# Mutational analysis of an antibody Fv against a SiaC family protein

The target was a bacterial protein containing a SiaC family regulatory phosphoprotein domain. Its binding site consisted mainly of loops and neighbouring strands, and presented a mixture of aromatic and charged side chains.

Target sequence: MESLKIEGSHGAFFVPFVDFNANSGRCELSGESYLENTSEFYDKLLEWLETYMENIKKPIYFNIKLTYFNTSSSRAILDILNLLKSYEDDGGQIRVNWYYEEDDLDMEEEIEDYIFDTDLDINKKAF

The binder was an antibody Fv, formed from the variable domains of a heavy chain (HC) and a light chain (LC).

Starting design: VH: QVQLQESGPGLVKPSETLSLTCTVSGFPLSDFALHWVRQAPGKGLEWLGVILPFGSTYYNTPFTSRLTISVDTSKNQFSLKLSSVTAADTAVYYCARGKGGAEDHWGQGTLVTVSS VL: EIVLTQSPDFQSVTPKEKVTITCRASQSVGDFLHWYQQKPDQSPKLLIKHASKLESGIPSRFSGSGSGTDFTLTINSLEAEDAATYYCQQHSNQPVTFGQGTKLEIK

Predicted structure:
Amino acid sequence: MESLKIEGSHGAFFVPFVDFNANSGRCELSGESYLENTSEFYDKLLEWLETYMENIKKPIYFNIKLTYFNTSSSRAILDILNLLKSYEDDGGQIRVNWYYEEDDLDMEEEIEDYIFDTDLDINKKAF
Amino acid sequence: QVQLQESGPGLVKPSETLSLTCTVSGFPLSDFALHWVRQAPGKGLEWLGVILPFGSTYYNTPFTSRLTISVDTSKNQFSLKLSSVTAADTAVYYCARGKGGAEDHWGQGTLVTVSS
Amino acid sequence: EIVLTQSPDFQSVTPKEKVTITCRASQSVGDFLHWYQQKPDQSPKLLIKHASKLESGIPSRFSGSGSGTDFTLTINSLEAEDAATYYCQQHSNQPVTFGQGTKLEIK
């Protein structure tokens, strides 16, 4: 399977940077997320992850550095995290790091809400 | 503590290039949109342009031929160059950090006067 | 280019009164409308982001509402330190634009 790379953009909508590496299992989702069609964008990420989990079955190192995301992105991110948890529950190996700004208390609280909602061990990394 | 501070000459001669530097601290500047905004004396705010994460730049229409915004991550700085200045370019110049389309932190501003 | 028109340009107000400032966009900006406060000789300060979200550290007497083309900044019980010029800003379309500003003075 091929790696997934999407260049970020920052016009009327904010498209995050994506770099999912099929050889290493290193996955990056960074930048800002505010999309006209959220499901169209995030379905590509979910499909890639599902294919990796079914065919490659190696560890996933998932790194999130989203400095901003809206409500529709929040739901799509939850779907990704639930998929990662499902992989772990099935015996897969995952490591999730979420980088956030030290003084962004709203973002820190959102990460804690994700941890509670998914039961996923997310490593919070303040910067 | 997120901080931005403008620096550069306060007086520039007409037809020369205005050059300003914004020094940042408390955040990795490569992760955020970085804006320049100016305010002529007694006037409103005028957006000049932005440099995005990953290096793309967008400039306000009147400035597309004269404005360059660049970043130097090794120095935690981003810069503005405005060529061929006139008295109409006299203003307070602000640098600002963008987040979610809003400028959530601003420098203190620096006055640049264009005069012979 | 999206033109933002604020109303009023200037208002003299009494402490503890409710103050309303409007911003009208020449075309829809969704909720991509932000409000800034600028006191004399100071840089702008973000108050409200995305039409209605209060920025951290901003007093709760400030609120924002609206979507699309018509937006409102409300100061529910004006205080003396609220004397400033207020700007709306859109980032729905390039170029980013600001309203012309609304100056509030305290009687």

All structures and binding outcomes described here were computed rather than measured. Residues are numbered sequentially along each chain, not by an antibody convention, and those labelled HC or LC belong to the binder. Each mutant was made from, and compared with, the best design so far, termed the incumbent.

## LC Phe32Leu

Carrying LC Phe32Leu, the binder formed a stronger predicted interaction with the target than the starting design did. This CDR-L1 side chain lay against target Phe14 and Tyr34 both before and after the mutation, while LC Gln94 gained a contact with target Gly11. The smaller leucine may have fitted more comfortably against the aromatic rings. The mutant became the incumbent.

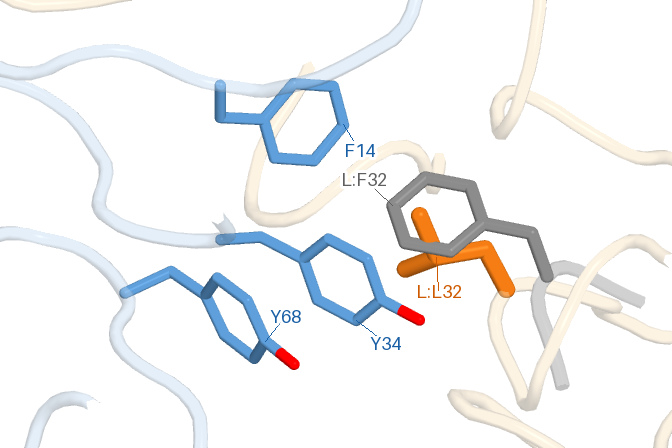
LC Phe32Leu beside target Phe14, Tyr34 and Tyr68, with the old side chain in gray, the new one in orange and target residues in blue. These views use one predicted model apiece and draw its polar contacts as dashes; the description keeps to bonds found in a majority of the models.

## HC Asp31Trp + HC Ala33Pro + LC Gln94Tyr

For the modelled complex, HC Asp31Trp + HC Ala33Pro + LC Gln94Tyr was a strongly affinity-enhancing change. In CDR-H1, HC Trp31 gave up the aspartate's salt bridge to target Lys65, but still rested on that lysine and extended across target Tyr99 and Phe127. HC Pro33 settled against target His10, which the alanine had only grazed. In CDR-L3, LC Tyr94 retained a hydrogen bond to the backbone of the same histidine, and added packing and a hydrogen bond to its side chain.

Greater burial of these target residues plausibly contributed, although no mutation could be credited individually. All three were carried forward.

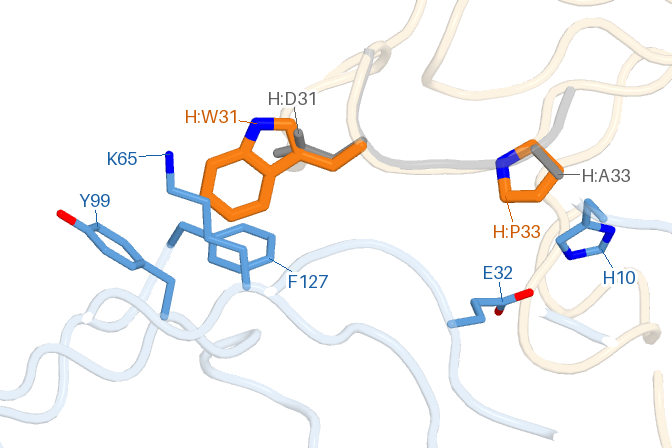
HC Asp31Trp and HC Ala33Pro with target His10, Glu32, Lys65, Tyr99 and Phe127.

## LC Asp31His

Our model estimated that LC Asp31His diminished binding. The CDR-L1 aspartate had formed a hydrogen bond with target Tyr34, whereas histidine found no lasting partner. A carboxylate is a good acceptor for a tyrosine hydroxyl, and the imidazole apparently could not reproduce that arrangement. The incumbent was retained.

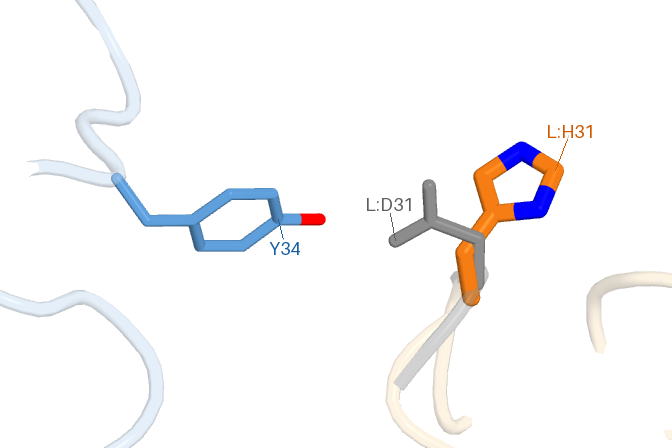
LC Asp31His beside target Tyr34.

## LC Asp31Leu + LC Ser92Arg

With LC Asp31Leu + LC Ser92Arg in place, the binder was expected to bind worse than the incumbent. The leucine side chain could not hydrogen bond to target Tyr34. In CDR-L3, the arginine merely brushed target Gly11 and Ala12, as the serine had, along with target Phe13. A polar contact thus seemed to have been lost with little compensation, and neither mutation was kept.

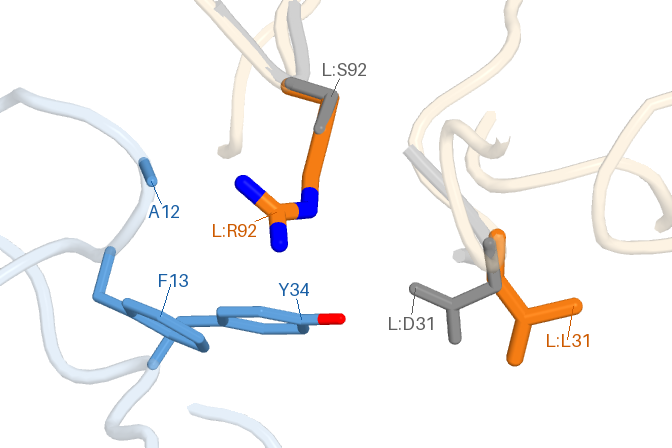
LC Ser92Arg and LC Asp31Leu with target Ala12, Phe13 and Tyr34.

## HC Phe27Tyr + HC Pro33Lys + HC Gly100Ser

On evaluation, HC Phe27Tyr + HC Pro33Lys + HC Gly100Ser was predicted to bind far more weakly than the incumbent. Previously, HC Phe27 had skimmed target Phe127, HC Pro33 had rested on target His10, and the backbone of HC Gly100 in CDR-H3 had hydrogen bonded to target Glu32. The mutant could not be placed reliably on the target, so its contacts offered no explanation. It was discarded.

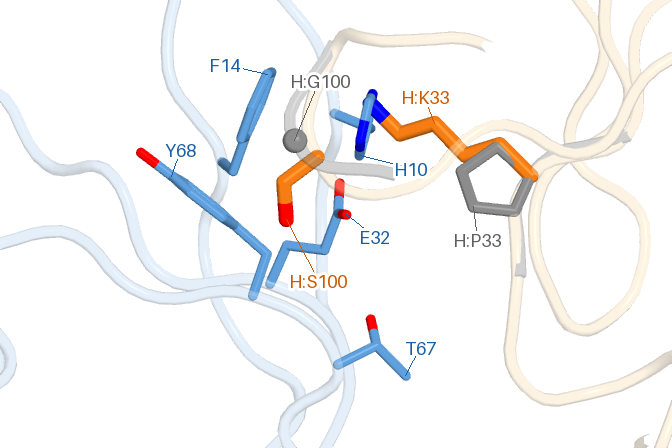
HC Gly100Ser and HC Pro33Lys laid onto the earlier design's pose, with target His10, Phe14, Glu32, Thr67 and Tyr68.

## HC Phe54Lys

Carrying HC Phe54Lys, the binder formed a weaker computed interaction than the incumbent. The CDR-H2 phenylalanine had lain against target Gly8 and Phe17. The mutant adopted a different pose, in which the lysine contacted target Asn82 and Lys85 and formed a salt bridge with target Asp89. Because the binder had moved, this bridge was not an addition to the original interface. The mutation was not kept.

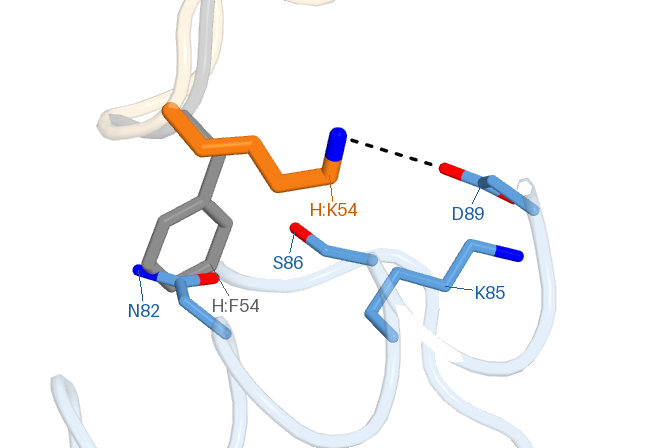
HC Phe54Lys with the old binder laid onto the new pose, beside target Asn82, Lys85, Ser86 and Asp89.

## HC Pro28Leu

In the modelled complex, HC Pro28Leu was a strongly affinity-reducing change. Both residues met target Phe127, so the contacts did not account for the size of the effect. Proline restricts backbone rotation and may have held CDR-H1 in a shape suited to the site. The incumbent stood.

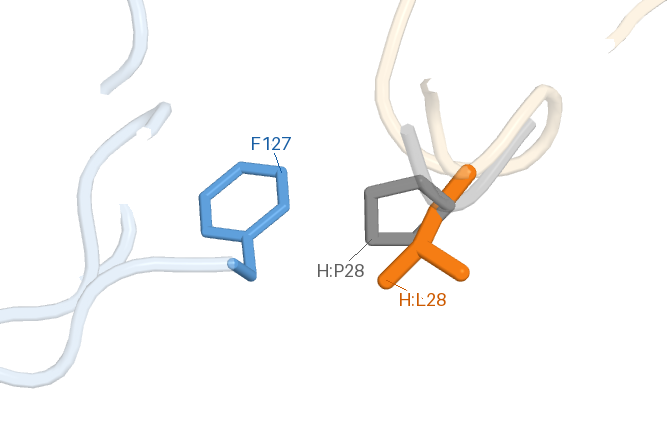
HC Pro28Leu beside target Phe127.

## HC Trp31Ile

Our model estimated that HC Trp31Ile greatly diminished binding. Isoleucine preserved the contact with target Phe127 but no longer reached target Lys65 or Tyr99, and LC His91 lost its packing against target His10. This single mutation suggested that hydrophobicity alone was insufficient, and that the broad indole ring was needed to span the strand surface. Tryptophan was retained.

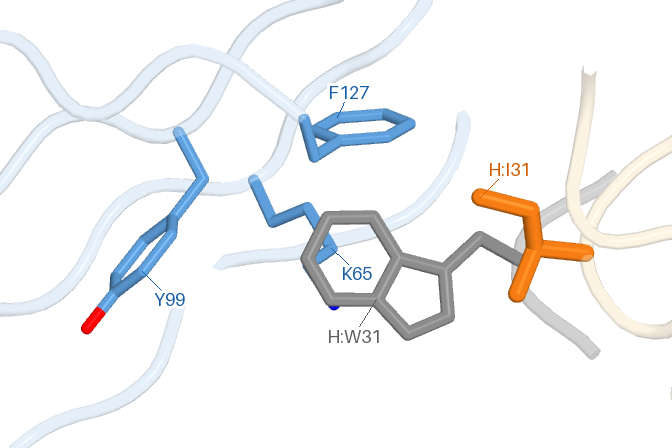
HC Trp31Ile with target Lys65, Tyr99 and Phe127.

## HC Trp31Glu + HC Phe54Asp + LC Tyr94Leu

Once HC Trp31Glu + HC Phe54Asp + LC Tyr94Leu was introduced, the binder was expected to bind far worse. HC Glu31 restored a salt bridge to target Lys65 at the expense of the tryptophan's packing. HC Asp54 lost target Phe17 and scarcely reached target Gly8, while LC Leu94 lost the hydrogen bonds and close packing at target His10. The salt bridge, and a new contact between HC Lys99 and target Thr67, evidently did not offset these losses. The incumbent was unchanged.

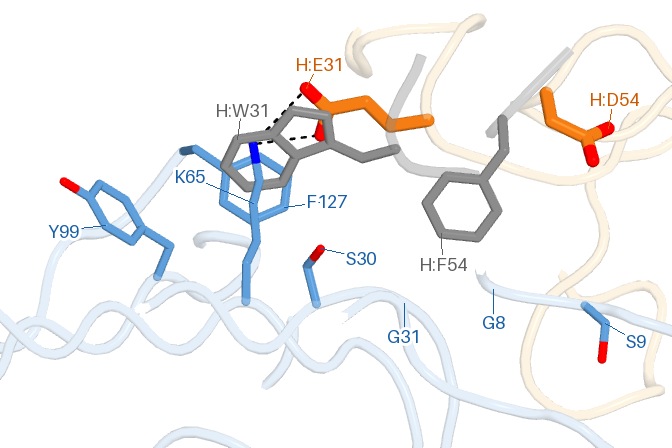
HC Trp31Glu and HC Phe54Asp with target Gly8, Ser9, Lys65, Tyr99 and Phe127.

## HC Phe54Asn + LC Gly30Arg

When evaluated, HC Phe54Asn + LC Gly30Arg was predicted to bind more strongly than the incumbent. In CDR-L1, where glycine had made no persistent contact, LC Arg30 hydrogen bonded to the backbone of target Ala12 and lay along target Phe13. HC Asn54 relinquished the phenylalanine's packing and only grazed target Gly8, and LC His91 ceased to pack against target His10. The arginine's contacts may have outweighed these losses, although the mutations were not tested separately. Both were carried forward.

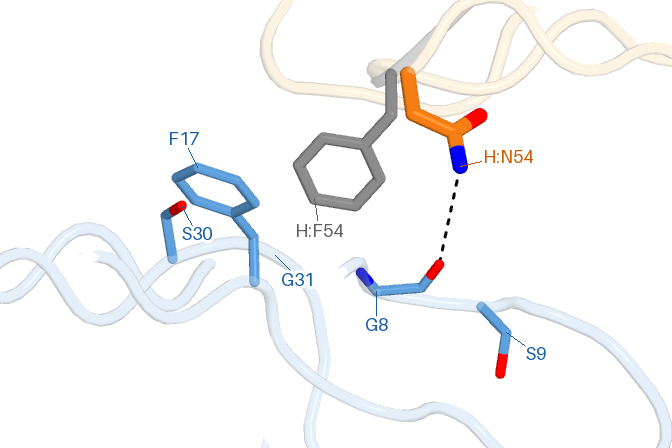
HC Phe54Asn with target Gly8, Ser9, Phe17, Ser30 and Gly31.

## HC Trp31Leu + HC Gly100His

Carrying HC Trp31Leu + HC Gly100His, the binder formed a far weaker predicted interaction than the incumbent. No dependable pose emerged, leaving the new contacts unknown. The mutant lacked the indole that had covered target Lys65, Tyr99 and Phe127, and carried extra bulk where the CDR-H3 backbone had met target Glu32. Either change could have contributed, and neither was kept.

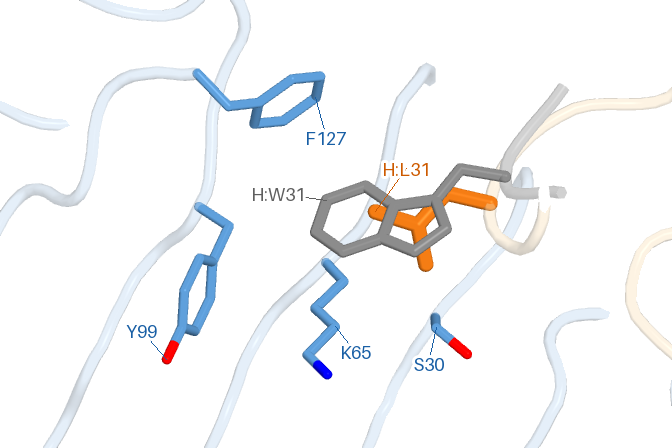
HC Trp31Leu with target Ser30, Lys65, Tyr99 and Phe127.

## LC Arg30Tyr

For the computed complex, LC Arg30Tyr was an affinity-reducing change. Tyrosine still lay against target Phe13, but the hydrogen bond to the backbone of target Ala12 disappeared, as did that between LC Tyr94 and the side chain of target His10. Arginine probably suited this loop because it combined a long packing surface with a flexible hydrogen bond donor. It was retained.

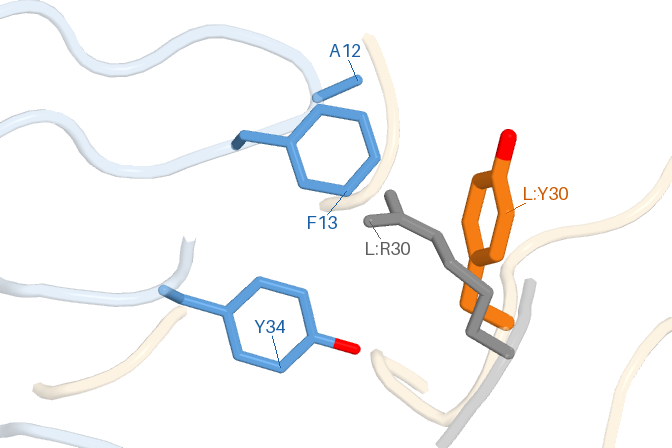
LC Arg30Tyr with target Ala12, Phe13 and Tyr34.

## HC Phe32Arg + HC Lys99Ser + LC His50Ile

Our model estimated that HC Phe32Arg + HC Lys99Ser + LC His50Ile sharply diminished binding. In the incumbent, HC Phe32 sat against target Thr67, Glu101 and Phe127, HC Lys99 formed salt bridges with target Glu101 and Asp104, and LC His50 in CDR-L2 leaned on target Tyr68. The mutant's placement was too uncertain to interpret, but losing both aromatic packing and charge pairing was a plausible cause. It was set aside.

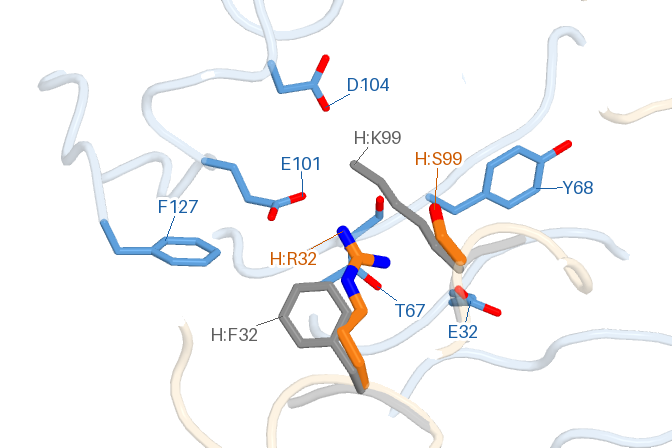
HC Phe32Arg and HC Lys99Ser laid onto the earlier design's pose, with target Thr67, Glu101, Asp104 and Phe127.

## HC Pro33Tyr + LC His50Leu

With HC Pro33Tyr + LC His50Leu in place, the binder was expected to bind far worse. HC Tyr33 contacted target Glu32 as well as His10, and LC Leu50 remained against target Tyr68. HC Leu52 also gained contact with target Ser9, and LC His91 with target His10. These contacts did not explain the outcome, which might instead have reflected an altered CDR-H1 conformation. The incumbent stood.

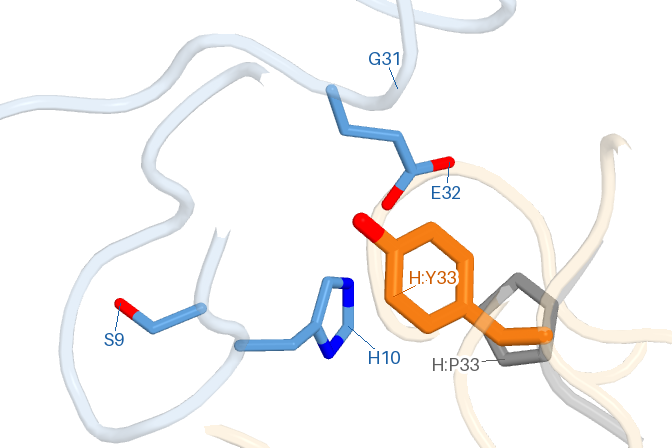
HC Pro33Tyr with target Ser9, His10, Gly31 and Glu32.

## LC Ala51Ile

On evaluation, LC Ala51Ile was predicted to bind more strongly than the incumbent. Neither residue at this CDR-L2 position touched the target consistently, so no direct contact explained the gain. The larger side chain may have supported the neighbouring light chain loops. The mutant became the incumbent.

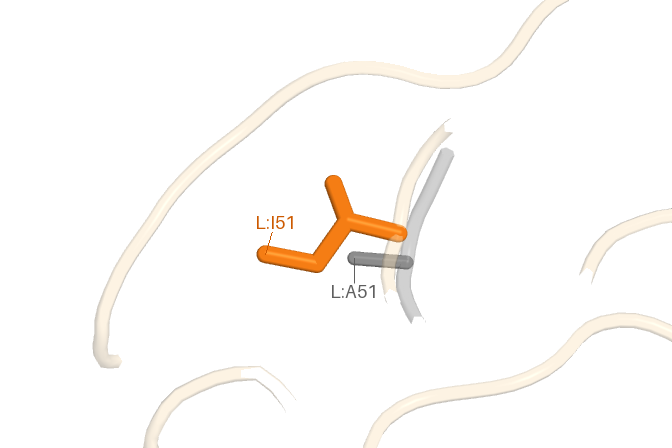
LC Ala51Ile, with no target residue close enough to be drawn.

## HC Phe32His + HC Gly100Arg

Carrying HC Phe32His + HC Gly100Arg, the binder formed a far weaker modelled interaction than the incumbent. It could not be positioned with any certainty. Histidine put a more polar ring where phenylalanine had met target Thr67, Glu101 and Phe127. Arginine might in principle have complemented the nearby acidic residues, but could also have crowded the backbone's approach to target Glu32. Both mutations were dropped.

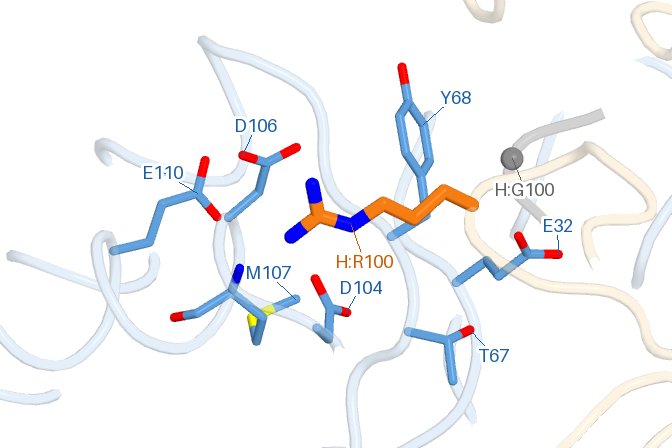
HC Gly100Arg with target Glu32, Thr67, Tyr68, Asp104, Asp106, Met107 and Glu110.

## HC Trp31Leu + HC Asn54Asp + LC His91Phe

For the modelled complex, HC Trp31Leu + HC Asn54Asp + LC His91Phe was an affinity-reducing change. HC Leu31 made only glancing contact with target Thr67 and Phe127, and HC Asp54, like the asparagine, hardly reached target Gly8. In CDR-L3, LC Phe91 rested on target His10, whereas the histidine had rested on target Phe14. Loss of the tryptophan's packing was a likely contributor, though it was not isolated here. The incumbent was retained.

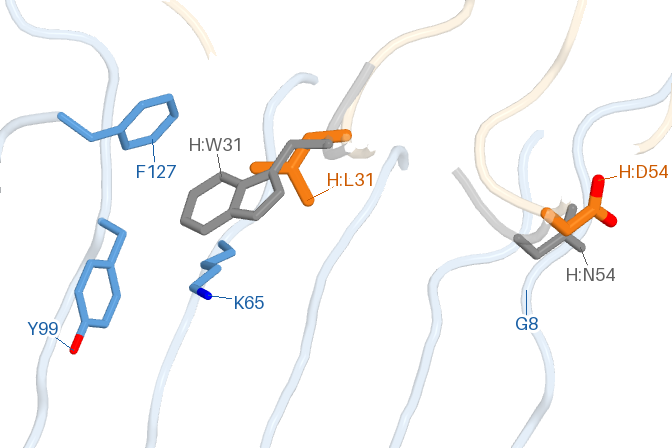
HC Trp31Leu and HC Asn54Asp with target Gly8, Lys65, Tyr99 and Phe127.

## The resulting design and the preferences of the site

The best design combined HC Asp31Trp + HC Ala33Pro + HC Phe54Asn with LC Gly30Arg + LC Phe32Leu + LC Ala51Ile + LC Gln94Tyr. It was predicted to bind far better than the starting design, through a confidently modelled interface.

Final design: VH: QVQLQESGPGLVKPSETLSLTCTVSGFPLSWFPLHWVRQAPGKGLEWLGVILPNGSTYYNTPFTSRLTISVDTSKNQFSLKLSSVTAADTAVYYCARGKGGAEDHWGQGTLVTVSS VL: EIVLTQSPDFQSVTPKEKVTITCRASQSVRDLLHWYQQKPDQSPKLLIKHISKLESGIPSRFSGSGSGTDFTLTINSLEAEDAATYYCQQHSNYPVTFGQGTKLEIK

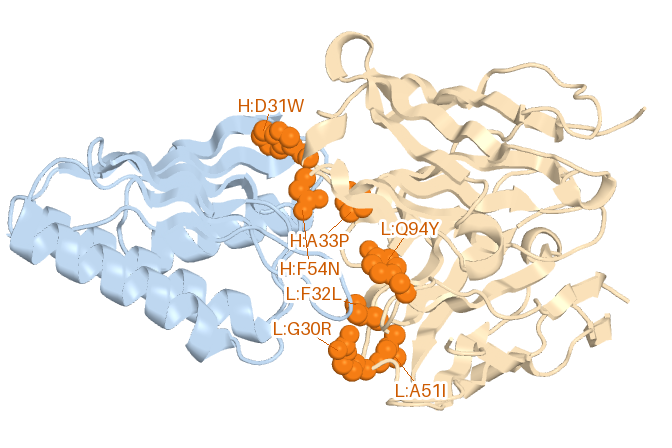
The whole final complex, with the target in pale blue, the binder in pale orange and side chains that differ from the start as orange spheres.

On the target's strands, the predictions favoured broad aromatic packing from CDR-H1. Single mutants supported HC Trp31, across target Lys65, Tyr99 and Phe127, and the rigid HC Pro28. HC Phe32 completed this patch, while HC Arg97 and HC Lys99 supplied positive charge to target Glu101, the lysine also reaching target Asp104.

On the target's loops, they favoured packing combined with hydrogen bonding: the donor LC Arg30 at target Ala12 and Phe13, the acceptor LC Asp31 at target Tyr34, and the aliphatic LC Leu32 against target Phe14 and Tyr34. HC Pro33 and LC Tyr94 flanked target His10, although their support came only from combined mutants. LC Ile51 was favoured without touching the target, and HC position 54 did not have to remain aromatic.

The predictions argued against smaller side chains at HC Trp31, even one offering a salt bridge, against replacing either CDR-H1 proline, against lysine at HC position 54, and against sacrificing the CDR-L1 hydrogen bonds. HC Gly100 also appeared best left alone, since every mutant that gave it a side chain lacked a reliable pose, although each carried other mutations as well.